Q: How does a small protein hold on to a site where hydrophobic side chains lie among exposed backbone groups and polar loops?

A: It has to cover the greasy surfaces while replacing the hydrogen bonds that polar groups would otherwise make with water. The structures and binding changes discussed here are all computed, not measured.

Q: The target is a peptidyl-prolyl cis-trans isomerase: MTITENSAVSFHYRLTDDQGQEIDSSAGQDPLAYLHGAGNIIPGLEKALEGKSAGDQMIVEVSAEEGYGPVQAELIQEVPRSSFQGVESIEVGMQFEAQTGQGGAVPVTVTLVTDETVTVDGNHPLAGKDLNFDVTIADVREATAEELEHGHIHGPGGHNH

The starting minibinder, 91 residues long, is: MSLFEELIEALKEDDKEKFYKTLEEYVKEIREEYNRFLEENVEDENEIVFFPSFQFYLENRFAKEVVDKEIIEKGIRGIKRYFKMKYMFLR

Predicted structure:
């Protein structure tokens, strides 16, 4: 079966930056599952998987511009430690939601902690990165009526019949 | 049986399909709780307050209710895996 619109697809991946350093992988974990044609993954990756079959392997290159965009310096801010609630300690790499009285929560990641301040970064973790996906297709099947109705596959390892 | 209890059973049975299907519903339930909590705790509309991410909130809530360390580790790994999909989506 080849990957077309309404296929339930699962794949293994190894994601590296433009210098070959691994950012993430599915090694030792279940493959990721998605509904093809539903905008559930990056369009460049979805397009590259079209027409492929289980066992196919490919490398998909996604520029920062076509991926998660450039780093926006205005989304990096230094804030007082007193602005943080609900945790006992703040460490680099922790994720928070910036909440205002006007509503709307914005996800941020801590990049630096000092005695008095915390630097937060509202950029997507992969912003500014040219990405290389080394993909192996694990399974291809027709999506169920339930999956089509909901517009997605349940979880990374969705194995619905 | 509660969604939480179903999650625990899925982890004990090593039934990944059941786990992620149940987790999707559990996330919806806990997100409503989390959102209400955030709305109630911002008193000054001109202040920005930083709260732990929903994922962190969910992980802590799950870990506090489970006694078995192995089940905690499996559940946290599954929750982290579930949220990692966001890096693959454009929306």
């Amino acid at each position: 079966m080849t990957i077309t619109e309404n296929s339930a697809v699962s794949f293994h991946y190894r994601l590296t930056d433009d210098q070959g350093q691994e950012i993430d992988s599915s090694a030792g974990q279940d493959p990721l599952a998605y509904l093809h044609g539903a905008g559930n993954i990056i369009p460049g990756l979805e397009k590259a998987l079209e027409g492929k079959s289980a066992g196919d392997q490919m490398i998909v290159e996604v520029s920062a511009e076509e991926g998660y965009g450039p780093v926006q310096a205005e989304l990096i801010q230094e804030v007082p430690r007193s602005s943080f609630q609900g945790v006992e300690s703040i460490e680099v790499g922790m994720q928070f939601e910036a909440q205002t009285g006007q509503g709307g929560a914005v996800p941020v990641t801590v990049t630096l902690v000092t005695d008095e301040t915390v630097t937060v970064d509202g950029n997507h973790p992969l912003a500014g990165k040219d990405l290389n996906f080394d993909v192996t297709i694990a399974d291809v099947r027709e999506a169920t009526a339930e999956e089509l109705e909901h517009g997605h596959i349940h979880g990374p390892g969705g194995h619905n019949h | 049986m509660s969604l939480f209890e179903e999650l625990i059973e899925a982890l004990k049975e090593d039934d990944k399909e059941k786990f992620y299907k149940t987790l999707e519903e559990y996330v919806k339930e806990i997100r409503e709780e989390y959102n209400r909590f955030l709305e109630e705790n911002v008193e000054d509309e001109n202040e920005i307050v930083f709260f732990p991410s929903f994922q962190f909130y969910l992980e802590n809530r799950f870990a506090k209710e489970v006694v078995d360390k192995e089940i905690i580790e499996k559940g946290i790994r599954g929750i982290k895996r579930y949220f990692k999909m966001k890096y693959m989506f454009l929306r």

Taking the best design so far as the reference, might the binder variant E24→K/P52→L/M88→L bind more poorly?

A: Yes, far poorer binding is expected, and no reliable bound arrangement emerges. In the reference, E24 hydrogen-bonds to target H152 and H154, strand residue P52 rests against target G86, V87 and F96, and M88 only grazes the surface. Any of the mutations could be responsible.

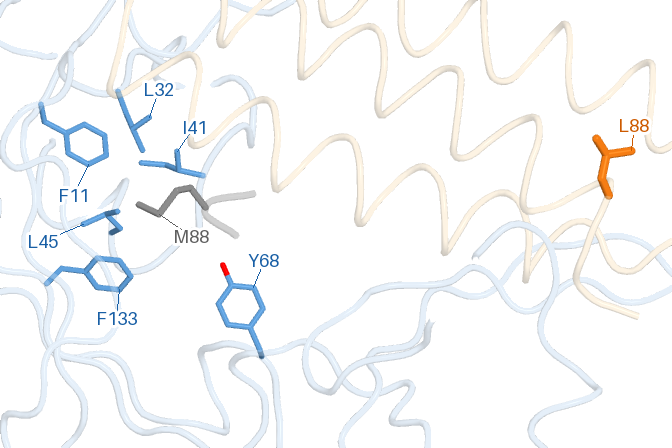
M88→L overlaid on the reference pose near target L32, Y68 and F133, with the old side chain gray, the new orange and target residues blue. These views use one predicted model apiece and draw its polar contacts as dashes; the text goes by what most predictions agree on, which may be fewer bonds.

Q: Is E45→Y/F51→S/M85→I an improvement over the reference?

A: No, it is predicted to be on par. S51 gives up the ring's packing against target Q85 and Q99, but hydrogen-bonds to Q99 and keeps the backbone bond to target E97, suggesting the ring is dispensable. Binder position 85 trades target P156 for L32, and loop position 45 stays peripheral.

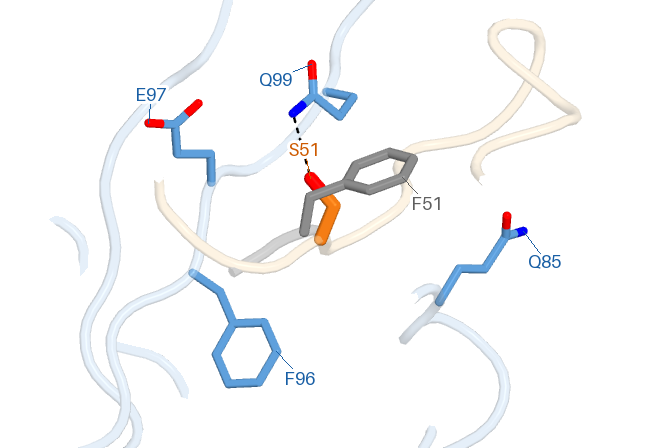
F51→S beside target Q85, E97 and Q99.

Q: Does I48→L/V49→T/F50→Q weaken or strengthen the grip?

A: It weakens the predicted grip. L48 and T49 keep their predecessors' contacts. Q50 preserves the strand's backbone bonds to target S83 and Q85, but no longer reaches target V79, V108 and V120. A polar amide probably suits that hydrophobic pocket less well than a phenyl ring.

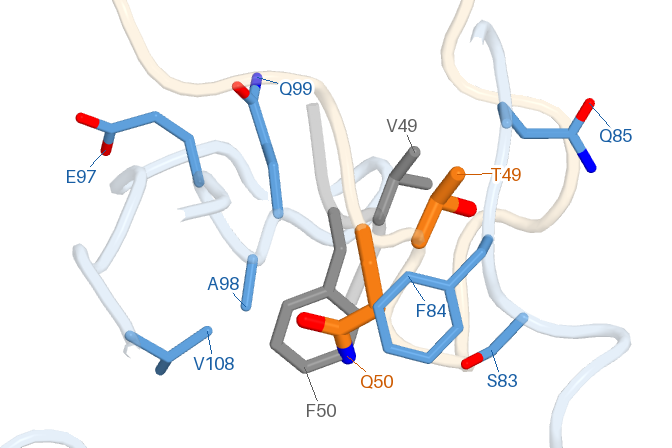
F50→Q and V49→T among target S83, F84, Q85, Q99 and V108.

Q: Should P52→L/F54→M/F89→Y be considered a gain-of-binding variant?

A: No, a large loss is predicted, with no dependable model of the complex. In the reference, F54 brushes target E97 and F89 lies against target I41. Replacement of P52 is shared with the first variant, which makes it a suspect.

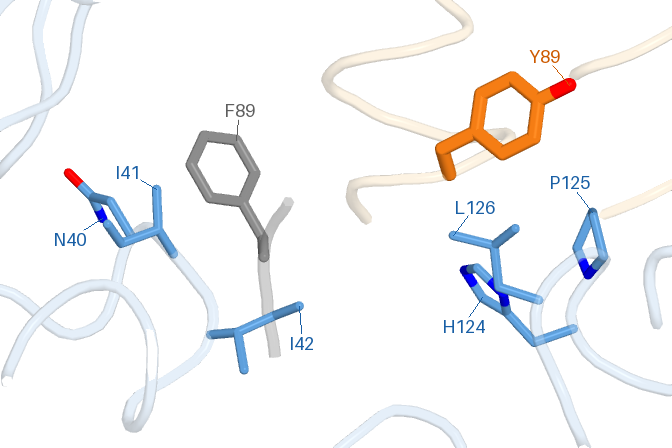
F89→Y overlaid on the reference pose near target I41, H124 and L126.

Q: Weaker or stronger: the binder with L38→N/P52→L/M88→Q?

A: Much weaker, by prediction, and its placement is too uncertain to assign contacts. Besides losing the proline, it turns two hydrophobic helix residues polar, including L38, which otherwise leans on target Q99.

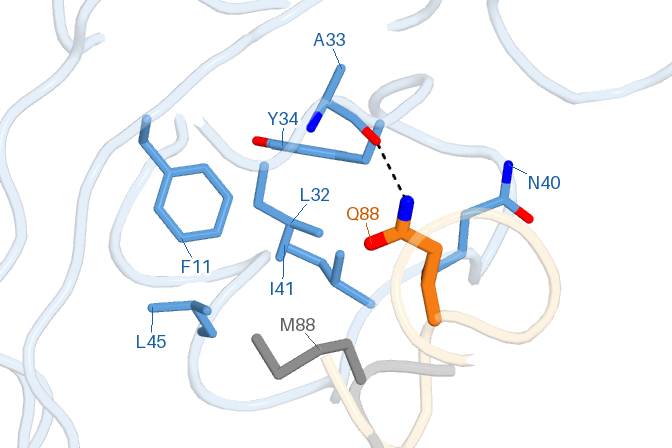
M88→Q with target L32, Y34, N40 and I41.

Q: Could P52→W/R81→V/M88→K give a tighter hold?

A: No, a far looser hold is expected, again without a credible complex. Valine cannot make R81's hydrogen bonds to target Q29 and D30. Still, the recurring change is at P52, whose compact ring may shape the binder's strand in a way neither leucine nor tryptophan can.

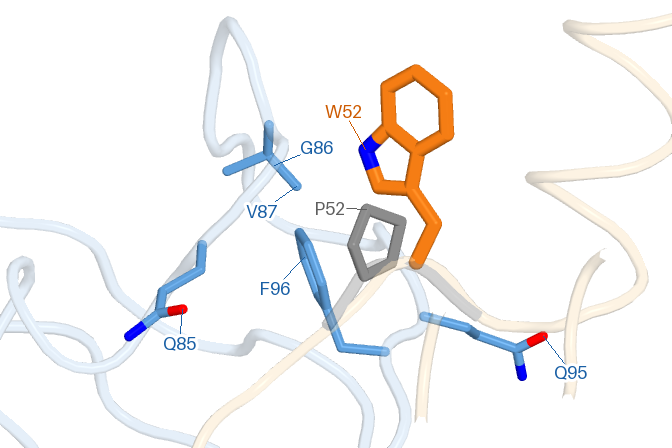
P52→W beside target G86, V87 and F96.

Q: Might S53→Y/R81→F/L90→I be expected to bind more poorly?

A: No, it is predicted to bind better, and it becomes the reference. Y53, just past the strand, keeps its backbone bond to target Q95 and adds packing against target F96, E97 and P107. F81 exchanges arginine's hydrogen bonds for packing against target D30 and L32, still touching P156, while I90 meets target N40. Burying more surface may help, though no single mutation can be credited.

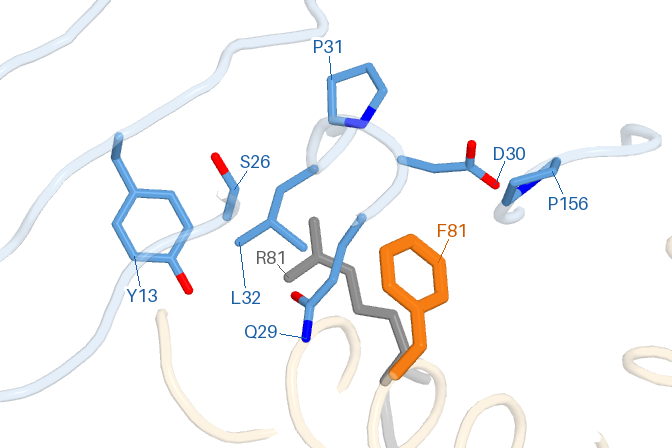
R81→F among target Q29, D30, L32 and P156.

Q: Is L38→M/I48→T/F54→V an improvement over this new reference?

A: No, it is a large predicted step backward, leaving no trustworthy binding geometry. In the reference, L38, I48 and F54 together cover target E97 through T100. Reshaping all three, and making one polar, may disrupt that cover.

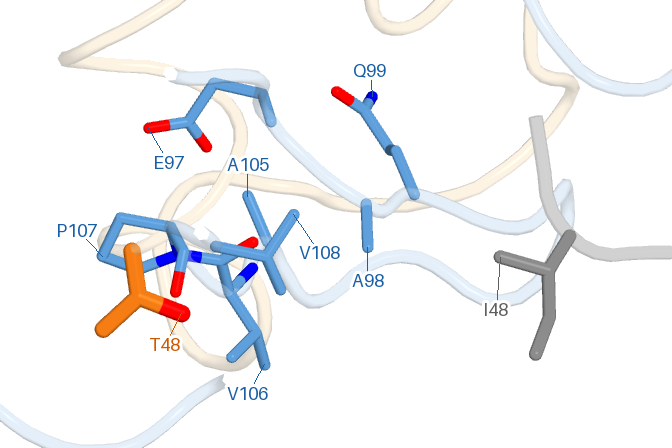
I48→T overlaid on the reference pose near target A98, Q99 and P107.

Q: Does E17→S/F50→Q/Y53→D weaken or strengthen the grip?

A: It weakens it greatly in the prediction. Q50 again loses the target's three valines, and D53 loses target E97 and P107, while position 17 has little contact either way. The backbone bonds at 50 and 53 survive, so they seem insufficient without side-chain packing.

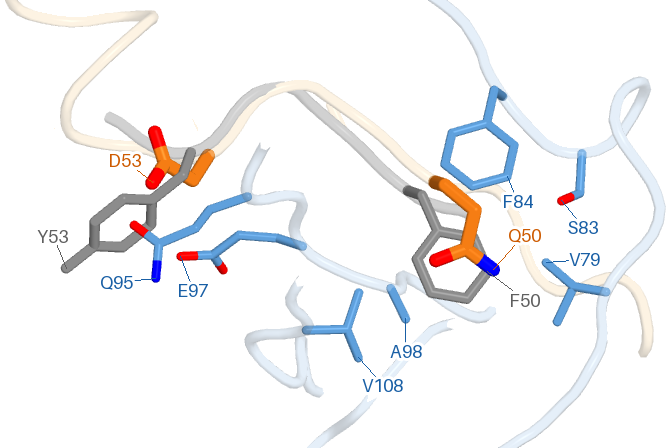
F50→Q and Y53→D with target V79, F84, Q95 and V108.

Q: Does F51→R/M88→L/R91→K count as a gain-of-binding variant?

A: No, it is expected to lose heavily, and it cannot be placed reliably. In the reference, F51 lies against target Q85 and Q99, M88 contacts target D24 and Y68, and R91 hydrogen-bonds to the backbone of target E65. These contacts do not single out a cause.

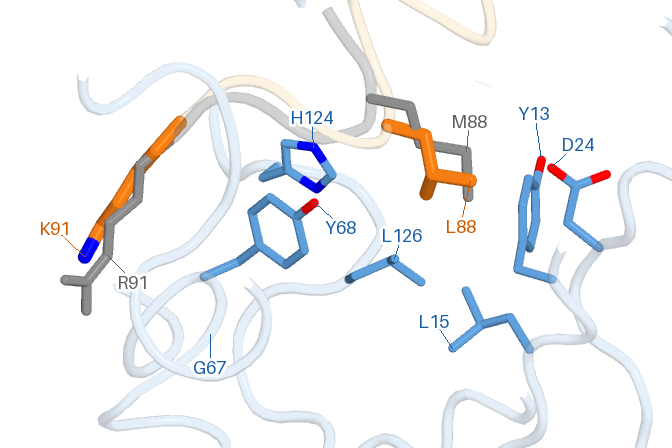
M88→L and R91→K near target D24, Y68 and H124.

Q: Weaker or stronger: the binder with N35→Q/F54→P/I90→R?

A: Stronger, as modelled, and all three mutations carry forward. Q35 keeps the hydrogen bond to target Q99 and, being longer, also reaches the backbone of target T100. P54 and R90 retain contact with target E97 and N40 respectively, and binder R31 now meets E97 too. Proline might also steady the start of its helix.

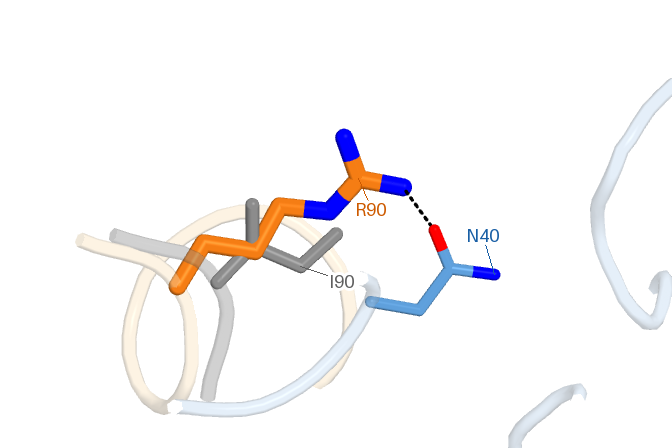
I90→R beside target N40.

Q: Could N46→Y/F51→Q/P52→W tighten the hold?

A: No, the predicted hold is far looser, with no convincing bound structure. In the reference, N46 hydrogen-bonds to target Q102, F51 pairs with target E97, and P52 touches only target G86. If the proline matters, its shape may count for more than its contacts.

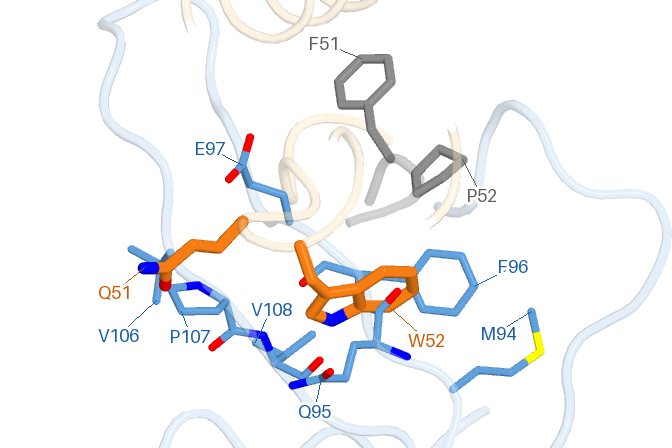
P52→W and F51→Q overlaid on the reference pose near target Q95, F96 and E97.

Q: Might E17→Q/F51→I/K84→N bind more poorly?

A: Yes, much poorer binding is expected. Short, neutral N84 loses lysine's salt bridge to target D24 and its hydrogen bonds to target Y13 and Q29. Q17 leaves target H161, and I51 keeps only its backbone bond. Since serine at 51 is tolerated in another variant, the lost lysine is a plausible cause.

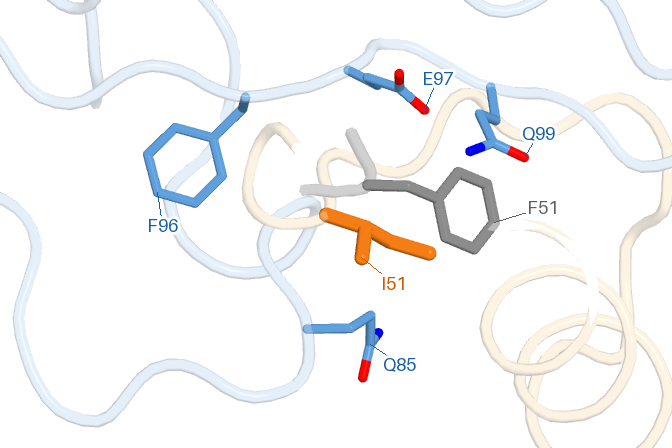
F51→I beside target Q85, E97 and Q99.

Q: Is E45→P/Y53→S/M88→Y an improvement over the reference?

A: No, predicted binding is on par, so the reference stays. All three positions keep their backbone bonds. S53 loses target P107, while Y88 adds a hydrogen bond to target D24 and packing against target P125. Gains and losses may cancel, or each may be small.

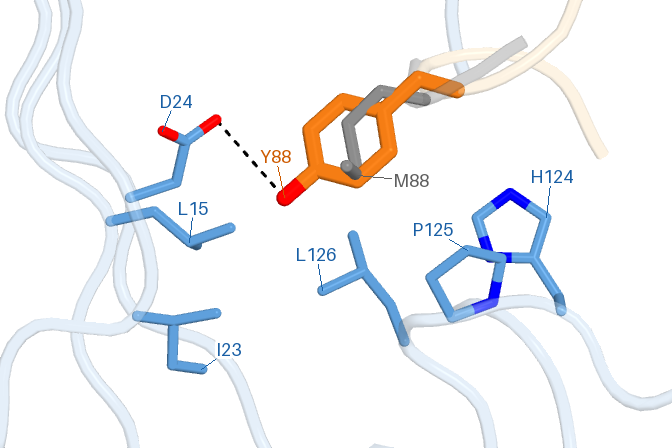
M88→Y among target D24, H124, P125 and L126.

Q: Does K21→E/Y53→S/K86→Y weaken or strengthen the grip?

A: Neither, the modelled grip is essentially unchanged. E21 forfeits the salt bridge to target E146, suggesting that this pair contributes little. S53 again loses target P107 but adds a hydrogen bond to the backbone of target Q95. Binder position 86 hardly engages the target in either form.

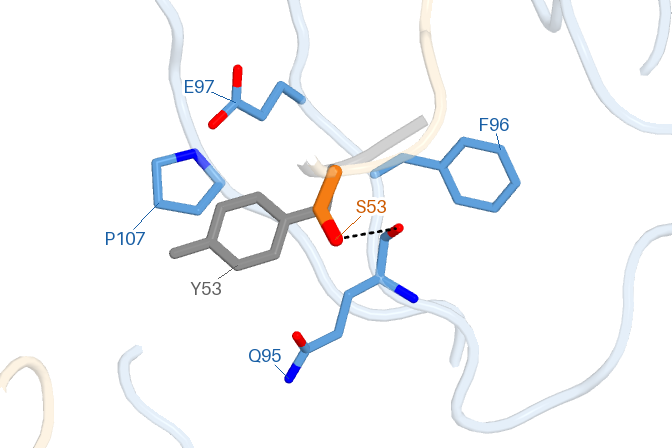
Y53→S beside target Q95, F96 and P107.

Q: Which design comes out best overall?

A: The one carrying N35→Q/S53→Y/F54→P/R81→F/L90→R, predicted to bind far better than the start and with a confidently modelled interface: MSLFEELIEALKEDDKEKFYKTLEEYVKEIREEYQRFLEENVEDENEIVFFPYPQFYLENRFAKEVVDKEIIEKGIRGIKFYFKMKYMFRR

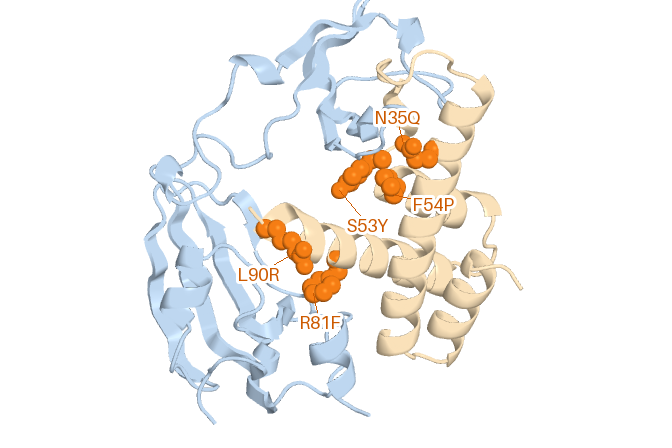
The final complex, with the target pale blue, the binder pale orange and side chains that differ from the start as orange spheres.

Q: What does this target want from a binder?

A: The predictions favor backbone pairing from binder positions 49 to 53 with target Q95, E97 and Q99 on one side and S83 and Q85 on the other. Within that stretch, they favor a large hydrophobic ring at 50 and proline at 52. Nearby, the best design has nonpolar L38 and I48, a long hydrogen-bonding side chain at 35 and proline at 54. Its last helix sets F81 against target L32 and P156, pairs positive K84 with target D24, and bonds the backbone of M88 to target Y68 and H124.

Binder positions 21, 45, 53 and 86 appear more forgiving, while 51 tolerates serine and 88 tyrosine, although variants with other replacements at those two fare badly. Because the mutations come in groups, each assignment is an inference, but the predictions argue against putting a polar side chain at 50, replacing P52 with something bulkier or removing the charge at 84.